Mutating a minibinder against a HEPN domain-containing protein

Target, a HEPN domain-containing protein: MYESQELEFKNIHEAASEIRKIDVSEECVRIMSKKAVFLCIKLHNVRNAVANILKQEMISAKGDATVSQYTVNCAKENTDVLLMGTLSQYLCLISKMRLQGYYMGEKKAEYDAVASDIEKILKPRLQKK

Starting binder: MELFVKSKNEKEAIREIIERARRNPKIKEVRIFLDGNHLIAYARYKGEDGEYYTDLLENIKIE

The two are predicted to dock like this:
């Protein structure tokens, strides 16, 4: 019978500690630890255009996202967004959203703000506290 | 061809997206989104490993 246990890591350092026990390189520890911390992030009242791009870029990173679709007389220009993924996937998402923002001209600040909001939520997961 | 380009009008931008998508037979689906004067296209394609991927195909600013 195989001995197994469920593990959940709250931050990258907890994940790294367990991964290091498997006798892998420090580069592997750095890469793999970011894949072992999963979280969902809910963004409120995101403009539909940005929400659509968020979903596509998160799917591109191999995570996922849920956006609300109002078909009902949408006064809505906005939707809540639920993002789902690992730290690695979120870091990719942040980078991609800032890249889009760079080319969006006057809309740059909005794309950057979304990326920064996500980054702020991730910060405790990247720190030892 | 660059991912972030400029175009004179919407018809030319859409044609460019279609032509770029047709050059890659692995592309199964293209999704096009509007944000202001930008057409932002994502392609879904099947990789060598049999898994599906989504990547930015083009972001075209319409002048």
């Amino acid at each position: 019978m195989y001995e197994s246990q469920e593990l959940e890591f709250k931050n990258i350092h907890e994940a790294a500690s367990e991964i290091r026990k498997i006798d892998v390189s420090e580069e592997c520890v750095r890469i793999m630890s970011k894949k072992a911390v999963f979280l969902c992030i809910k963004l409120h009242n995101v403009r539909n255009a940005v929400a659509n791009i968020l979903k596509q870029e998160m799917i591109s990173a191999k995570g996922d996202a849920t956006v609300s679709q109002y078909t009902v007389n949408c006064a809505k220009e906005n939707t809540d967004v639920l993002l789902m993924g690992t730290l690695s996937q979120y870091l990719c998402l942040i980078s991609k959203m800032r890249l889009q923002g760079y080319y969006m001209g006057e809309k740059k600040a909005e794309y950057d703000a979304v990326a920064s909001d996500i980054e702020k939520i991730l910060k405790p997961r990247l720190q030892k506290k | 061809m660059e991912l972030f380009v400029k175009s004179k009008n919407e018809k030319e931008a859409i044609r460019e997206i279609i032509e770029r998508a047709r050059r890659n037979p692995k592309i199964k689906e293209v999704r096009i989104f509007l944000d202001g004067n930008h057409l932002i296209a994502y392609a879904r394609y099947k990789g060598e490993d049999g898994e599906y991927y989504t990547d930015l195909l083009e972001n075209i600013k319409i002048e």

None of these binders has been made or tested, so every structure and binding effect is a prediction.

Problem: Relative to the starting binder, our first baseline, is the Y42M mutant a tighter or a looser binder?

Solution: Far looser, by prediction. Tyr42, on the binder's third strand, lies against target Ile53, Gln56 and Glu57 and hydrogen bonds to Glu57 and Gln100. Methionine has neither ring nor hydroxyl, which may be why the mutant cannot be placed reliably on the target.

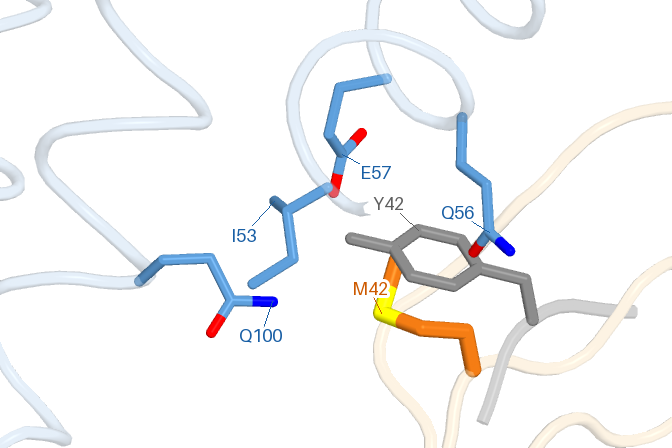
Y42M, with the old side chain in gray, the new one in orange, and target Ile53, Gln56, Glu57 and Gln100 in blue. In every panel, a dashed line is a polar contact in that particular model; the text goes by what most predictions agree on, which may be fewer bonds.

Problem: Imagine a binder that differs from the baseline only by T54E. How would its affinity compare?

Solution: Predicted affinity is much lower. Thr54, on the binder's fourth strand, rests against target Ile59 and makes a backbone hydrogen bond to Ser60. The mutant has no convincing bound structure. Perhaps a long, charged glutamate fits this close approach less well than compact, strand-favoring threonine.

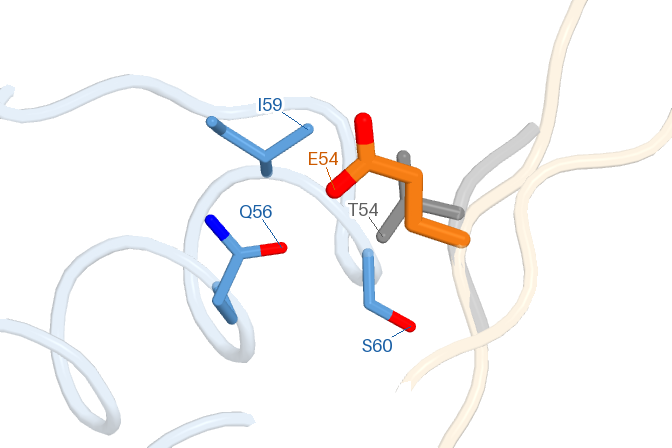
T54E beside target Gln56, Ile59 and Ser60.

Problem: Does F33Y disrupt association with the target?

Solution: Yes, modelled association is weaker. On the binder's second strand, either ring contacts target Asn52, Ile53 and Gln56, and tyrosine adds a hydrogen bond to Gln56. Elsewhere, binder Asn59 gains contact with target Tyr103, but binder Phe4 loses Leu99 and Tyr103. Accommodating the hydroxyl may cost more packing than its bond repays.

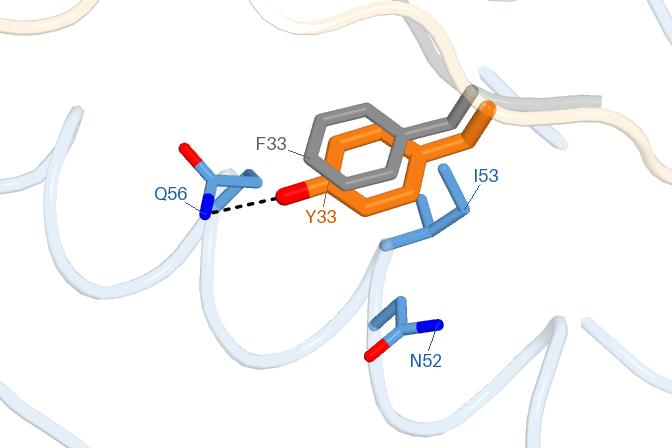
F33Y with target Asn52, Ile53 and Gln56.

Problem: Is D35S deleterious to binding?

Solution: Yes, severely so in the prediction. The binder's second-strand Asp35 forms salt bridges with target Arg47 and Lys107, hydrogen bonds to Tyr111, and nestles against Ala49 and Met104. Short, neutral serine cannot pair with those positive charges, a likely reason that no dependable binding arrangement emerges.

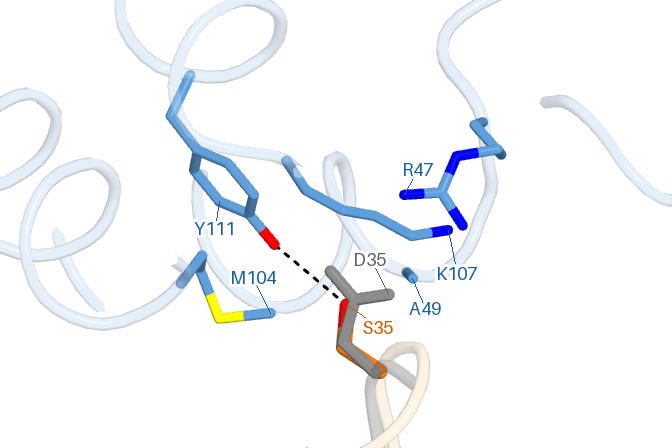
D35S among target Arg47, Ala49, Met104, Lys107 and Tyr111.

Problem: Should the Y42L mutant bind worse than the baseline?

Solution: Yes, it is expected to bind far worse, and its placement is uncertain. Like methionine, leucine is hydrophobic but cannot reproduce tyrosine's hydrogen bonds to target Glu57 and Gln100. A greasy side chain alone seems insufficient here.

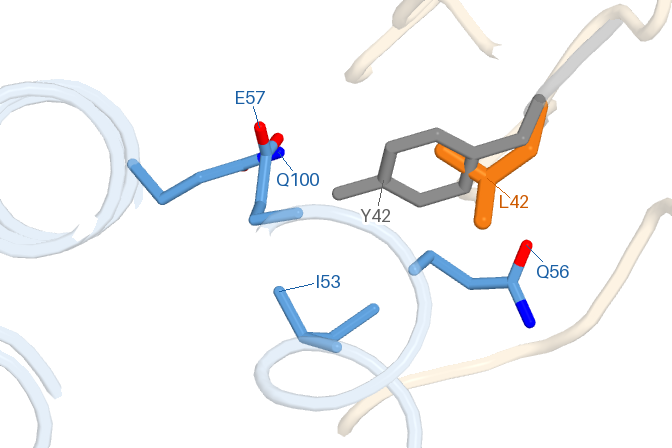
Y42L laid onto the baseline's pose, with target Ile53, Gln56, Glu57 and Gln100.

Problem: How would you describe the impact of L56M on binding?

Solution: Negative, according to the prediction. The binder's fourth-strand Leu56 only grazes target Glu57 and Gln100. Methionine reaches target Tyr103, as does binder Asn59, but binder Tyr42 loses its hydrogen bond to Gln100 and binder Phe4 leaves Leu99. Those losses may outweigh the new contacts.

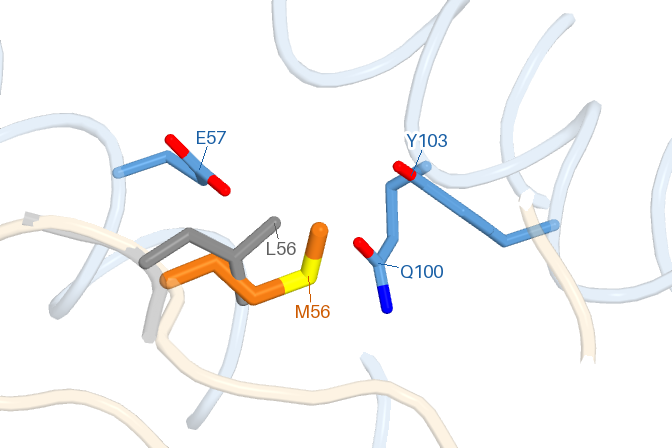
L56M near target Glu57, Gln100 and Tyr103.

Problem: Does I40P make for a tighter or a looser binder than the baseline?

Solution: A looser one, as modelled. Ile40, on the binder's third strand, touches target Ile53 and Met104. Proline keeps only Ile53, and binder Phe4 loses target Leu99 and Tyr103. Proline also lacks the backbone NH used in strand pairing, so it may distort the sheet.

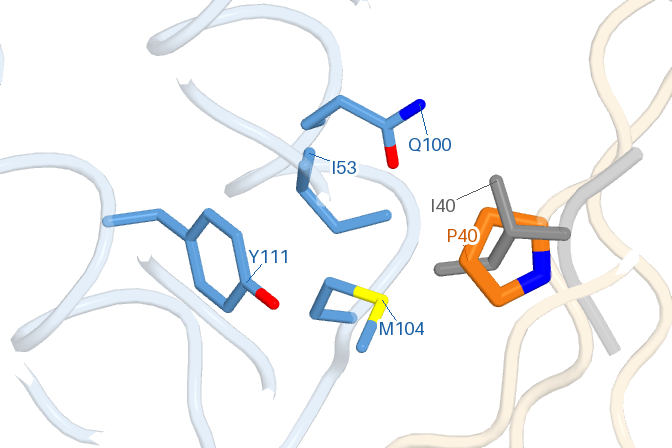
I40P with target Ile53, Gln100, Met104 and Tyr111.

Problem: Suppose the only mutation is R31Y. What happens to affinity?

Solution: Computed affinity falls sharply. The binder's second-strand Arg31 just brushes target Gln56, yet with tyrosine there the complex cannot be modelled with confidence. So faint a contact does not explain the loss.

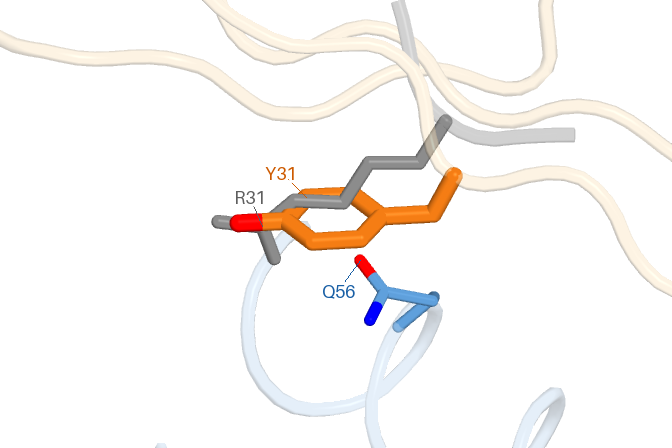
R31Y next to target Gln56.

Problem: Does E58K disrupt the binder's association with the target?

Solution: No, it is predicted to promote association, and this mutant becomes the baseline. Neither glutamate nor lysine at this fourth-strand position holds a lasting contact with the target. Reversing the charge might act through longer-range electrostatics or the binder's own fold, but the contacts offer no explanation.

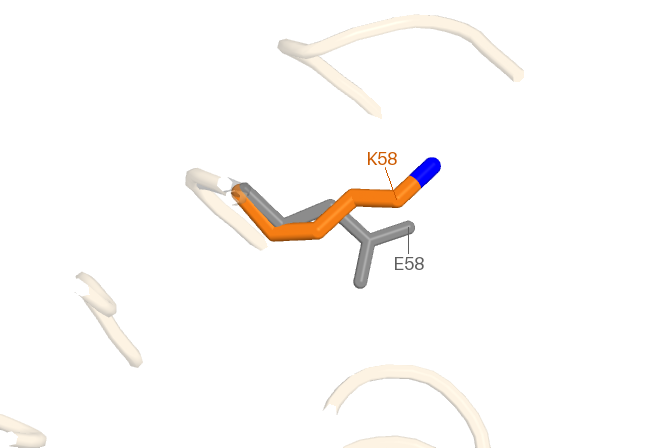
E58K, with no target residue close enough to draw.

Problem: Is Y53E deleterious to binding, now that the baseline carries E58K?

Solution: No, it is computed to be about neutral, and the baseline keeps tyrosine. The binder's fourth-strand Tyr53 leans on target Lys62, whereas glutamate forms a salt bridge with it. Lysine offers both a hydrocarbon stem and a charged tip, and engaging either seems similarly useful.

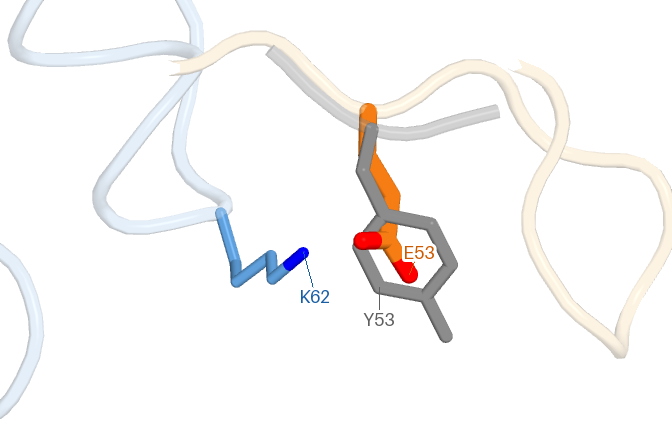
Y53E beside target Lys62.

Problem: What impact does A21V have on binding?

Solution: A negligible one, the prediction suggests, so the mutation is not kept. Position 21 is in the binder's helix, where neither alanine nor the bulkier valine steadily touches the target.

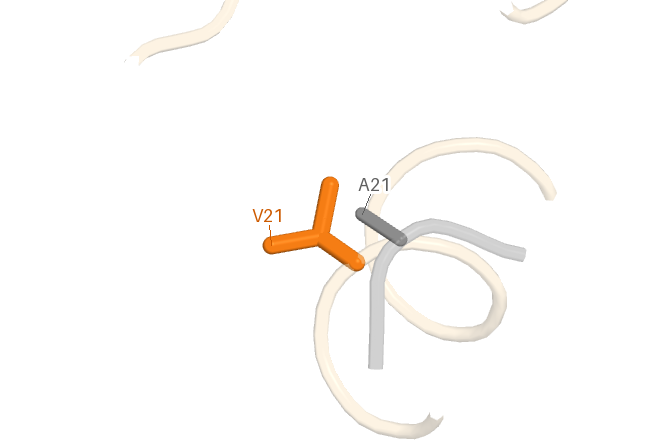
A21V, with no target residue within drawing range.

Problem: Relative to the baseline, does the I40Y mutant bind more tightly or more loosely?

Solution: Much more loosely, by prediction. Tyrosine keeps the contact with target Ile53 and adds a hydrogen bond to the backbone of Ala49, but gives up Met104, as proline does. Isoleucine's fit against both hydrophobic target residues probably matters more than an extra polar bond.

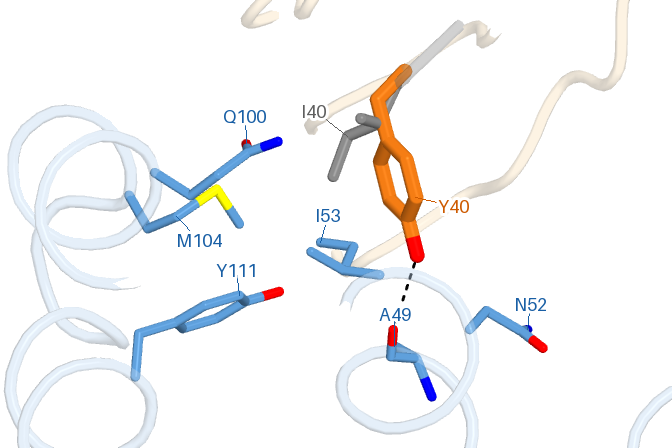
I40Y among target Ala49, Asn52, Ile53, Gln100, Met104 and Tyr111.

Problem: Picture the baseline with just L34K added. How would its affinity compare?

Solution: Predicted affinity is higher, and L34K joins E58K in the baseline. Leucine and lysine alike only skim target Ala49 from the binder's second strand, so direct contacts leave the gain unexplained. Both retained mutations make the binder more positive, though that need not be the cause.

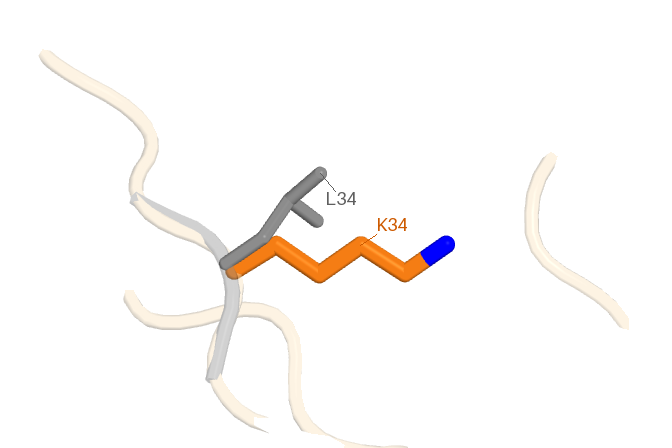
L34K, with no target residue near enough to show.

Problem: Does Y42L disrupt association when made in this new baseline?

Solution: Yes, modelled association suffers badly again, with no trustworthy placement on the target. Binder Tyr42 still contacts target Ile53 and Gln56 and bonds to Glu57 and Gln100 in the baseline, and the added lysines evidently cannot make up for its loss.

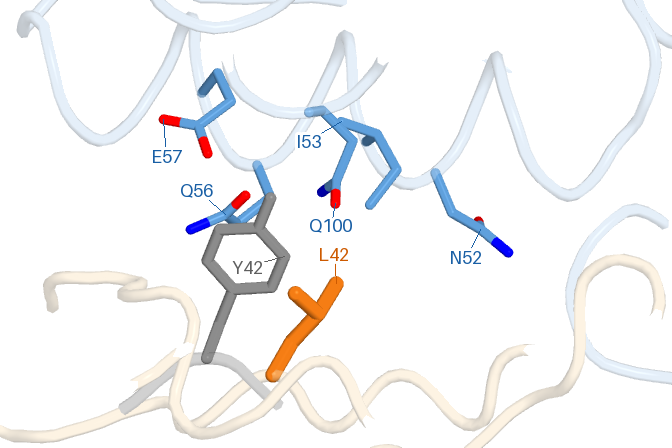
Y42L with target Asn52, Ile53, Gln56, Glu57 and Gln100.

Problem: Is L56R harmful to binding?

Solution: Yes, the predicted harm is large. In this baseline, binder Leu56 sits against target Gln100. Arginine hydrogen bonds to that residue and forms a salt bridge with target Glu57. However, binder Phe4 loses target Gln100, binder Ile40 loses Met104, and binder His38 loses its hydrogen bond to the Tyr103 backbone. As with methionine, a longer side chain seems to gain contacts at its neighbors' expense.

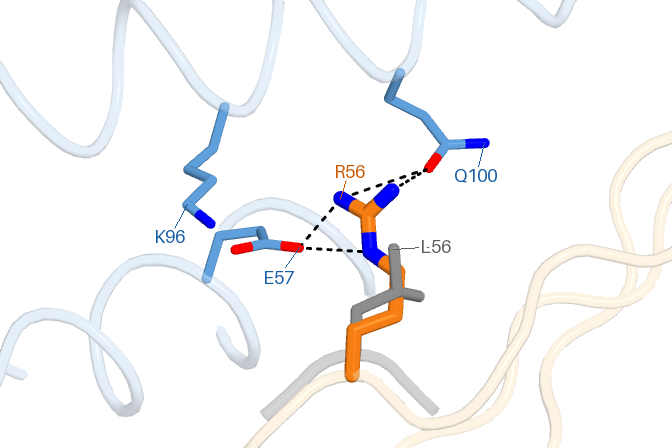
L56R near target Glu57, Lys96 and Gln100.

Problem: How would you describe the effect of F4T on binding?

Solution: Negative, as computed. Phe4, on the binder's first strand, lies against target Leu99, Gln100 and Tyr103, while threonine makes no stable contact, probably because it is too small. Binder Leu56 also shifts from target Gln100 to Tyr103, and binder His38 loses its bond to the Tyr103 backbone.

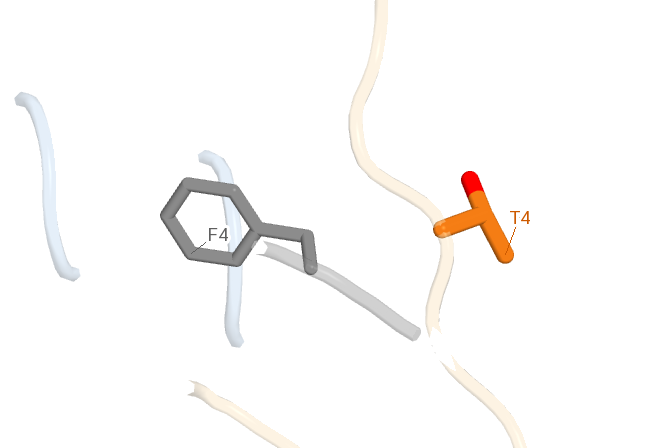
F4T, with the old binder laid onto the new pose and no target residue close enough to draw.

The best design carries L34K and E58K. It has a confidently modelled interface and is predicted to bind far better than the starting binder.

Final binder: MELFVKSKNEKEAIREIIERARRNPKIKEVRIFKDGNHLIAYARYKGEDGEYYTDLLKNIKIE

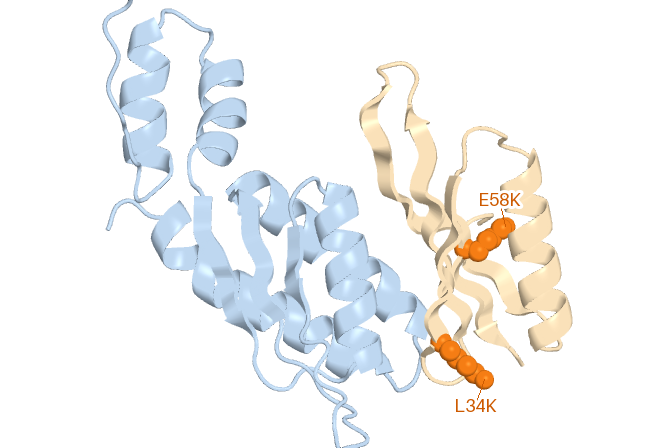
The final complex, with the target in pale blue, the binder in pale orange, and binder Lys34 and Lys58 as orange spheres.

The predictions favor a binder that lays its strands across the target's helices, with two apparent anchors. Binder position 35 wants an acidic side chain, here aspartate, to meet target Arg47, Lys107 and Tyr111. Position 42 wants tyrosine, which combines packing against target Ile53 and Gln56 with hydrogen bonds to Glu57 and Gln100.

Around these, the favored binder residues are hydrophobic and well fitted: Ile40 against target Ile53 and Met104, Phe33 against Asn52, Ile53 and Gln56, Phe4 against Leu99, Gln100 and Tyr103, and Leu56 against Gln100. Binder Thr54 holds a backbone hydrogen bond to target Ser60, while position 53 accepts either tyrosine or glutamate beside target Lys62. Lysines at binder positions 34 and 58 and arginine at 31 are preferred for reasons the contacts do not reveal.

The predictions argue against stripping the anchors of their polar groups, shrinking binder Phe4, or lengthening Leu56. They also disfavor glutamate at 54, proline or tyrosine at 40, and tyrosine at 31 or 33. Here a new hydrogen bond or salt bridge looks like a poor trade when it costs existing hydrophobic packing.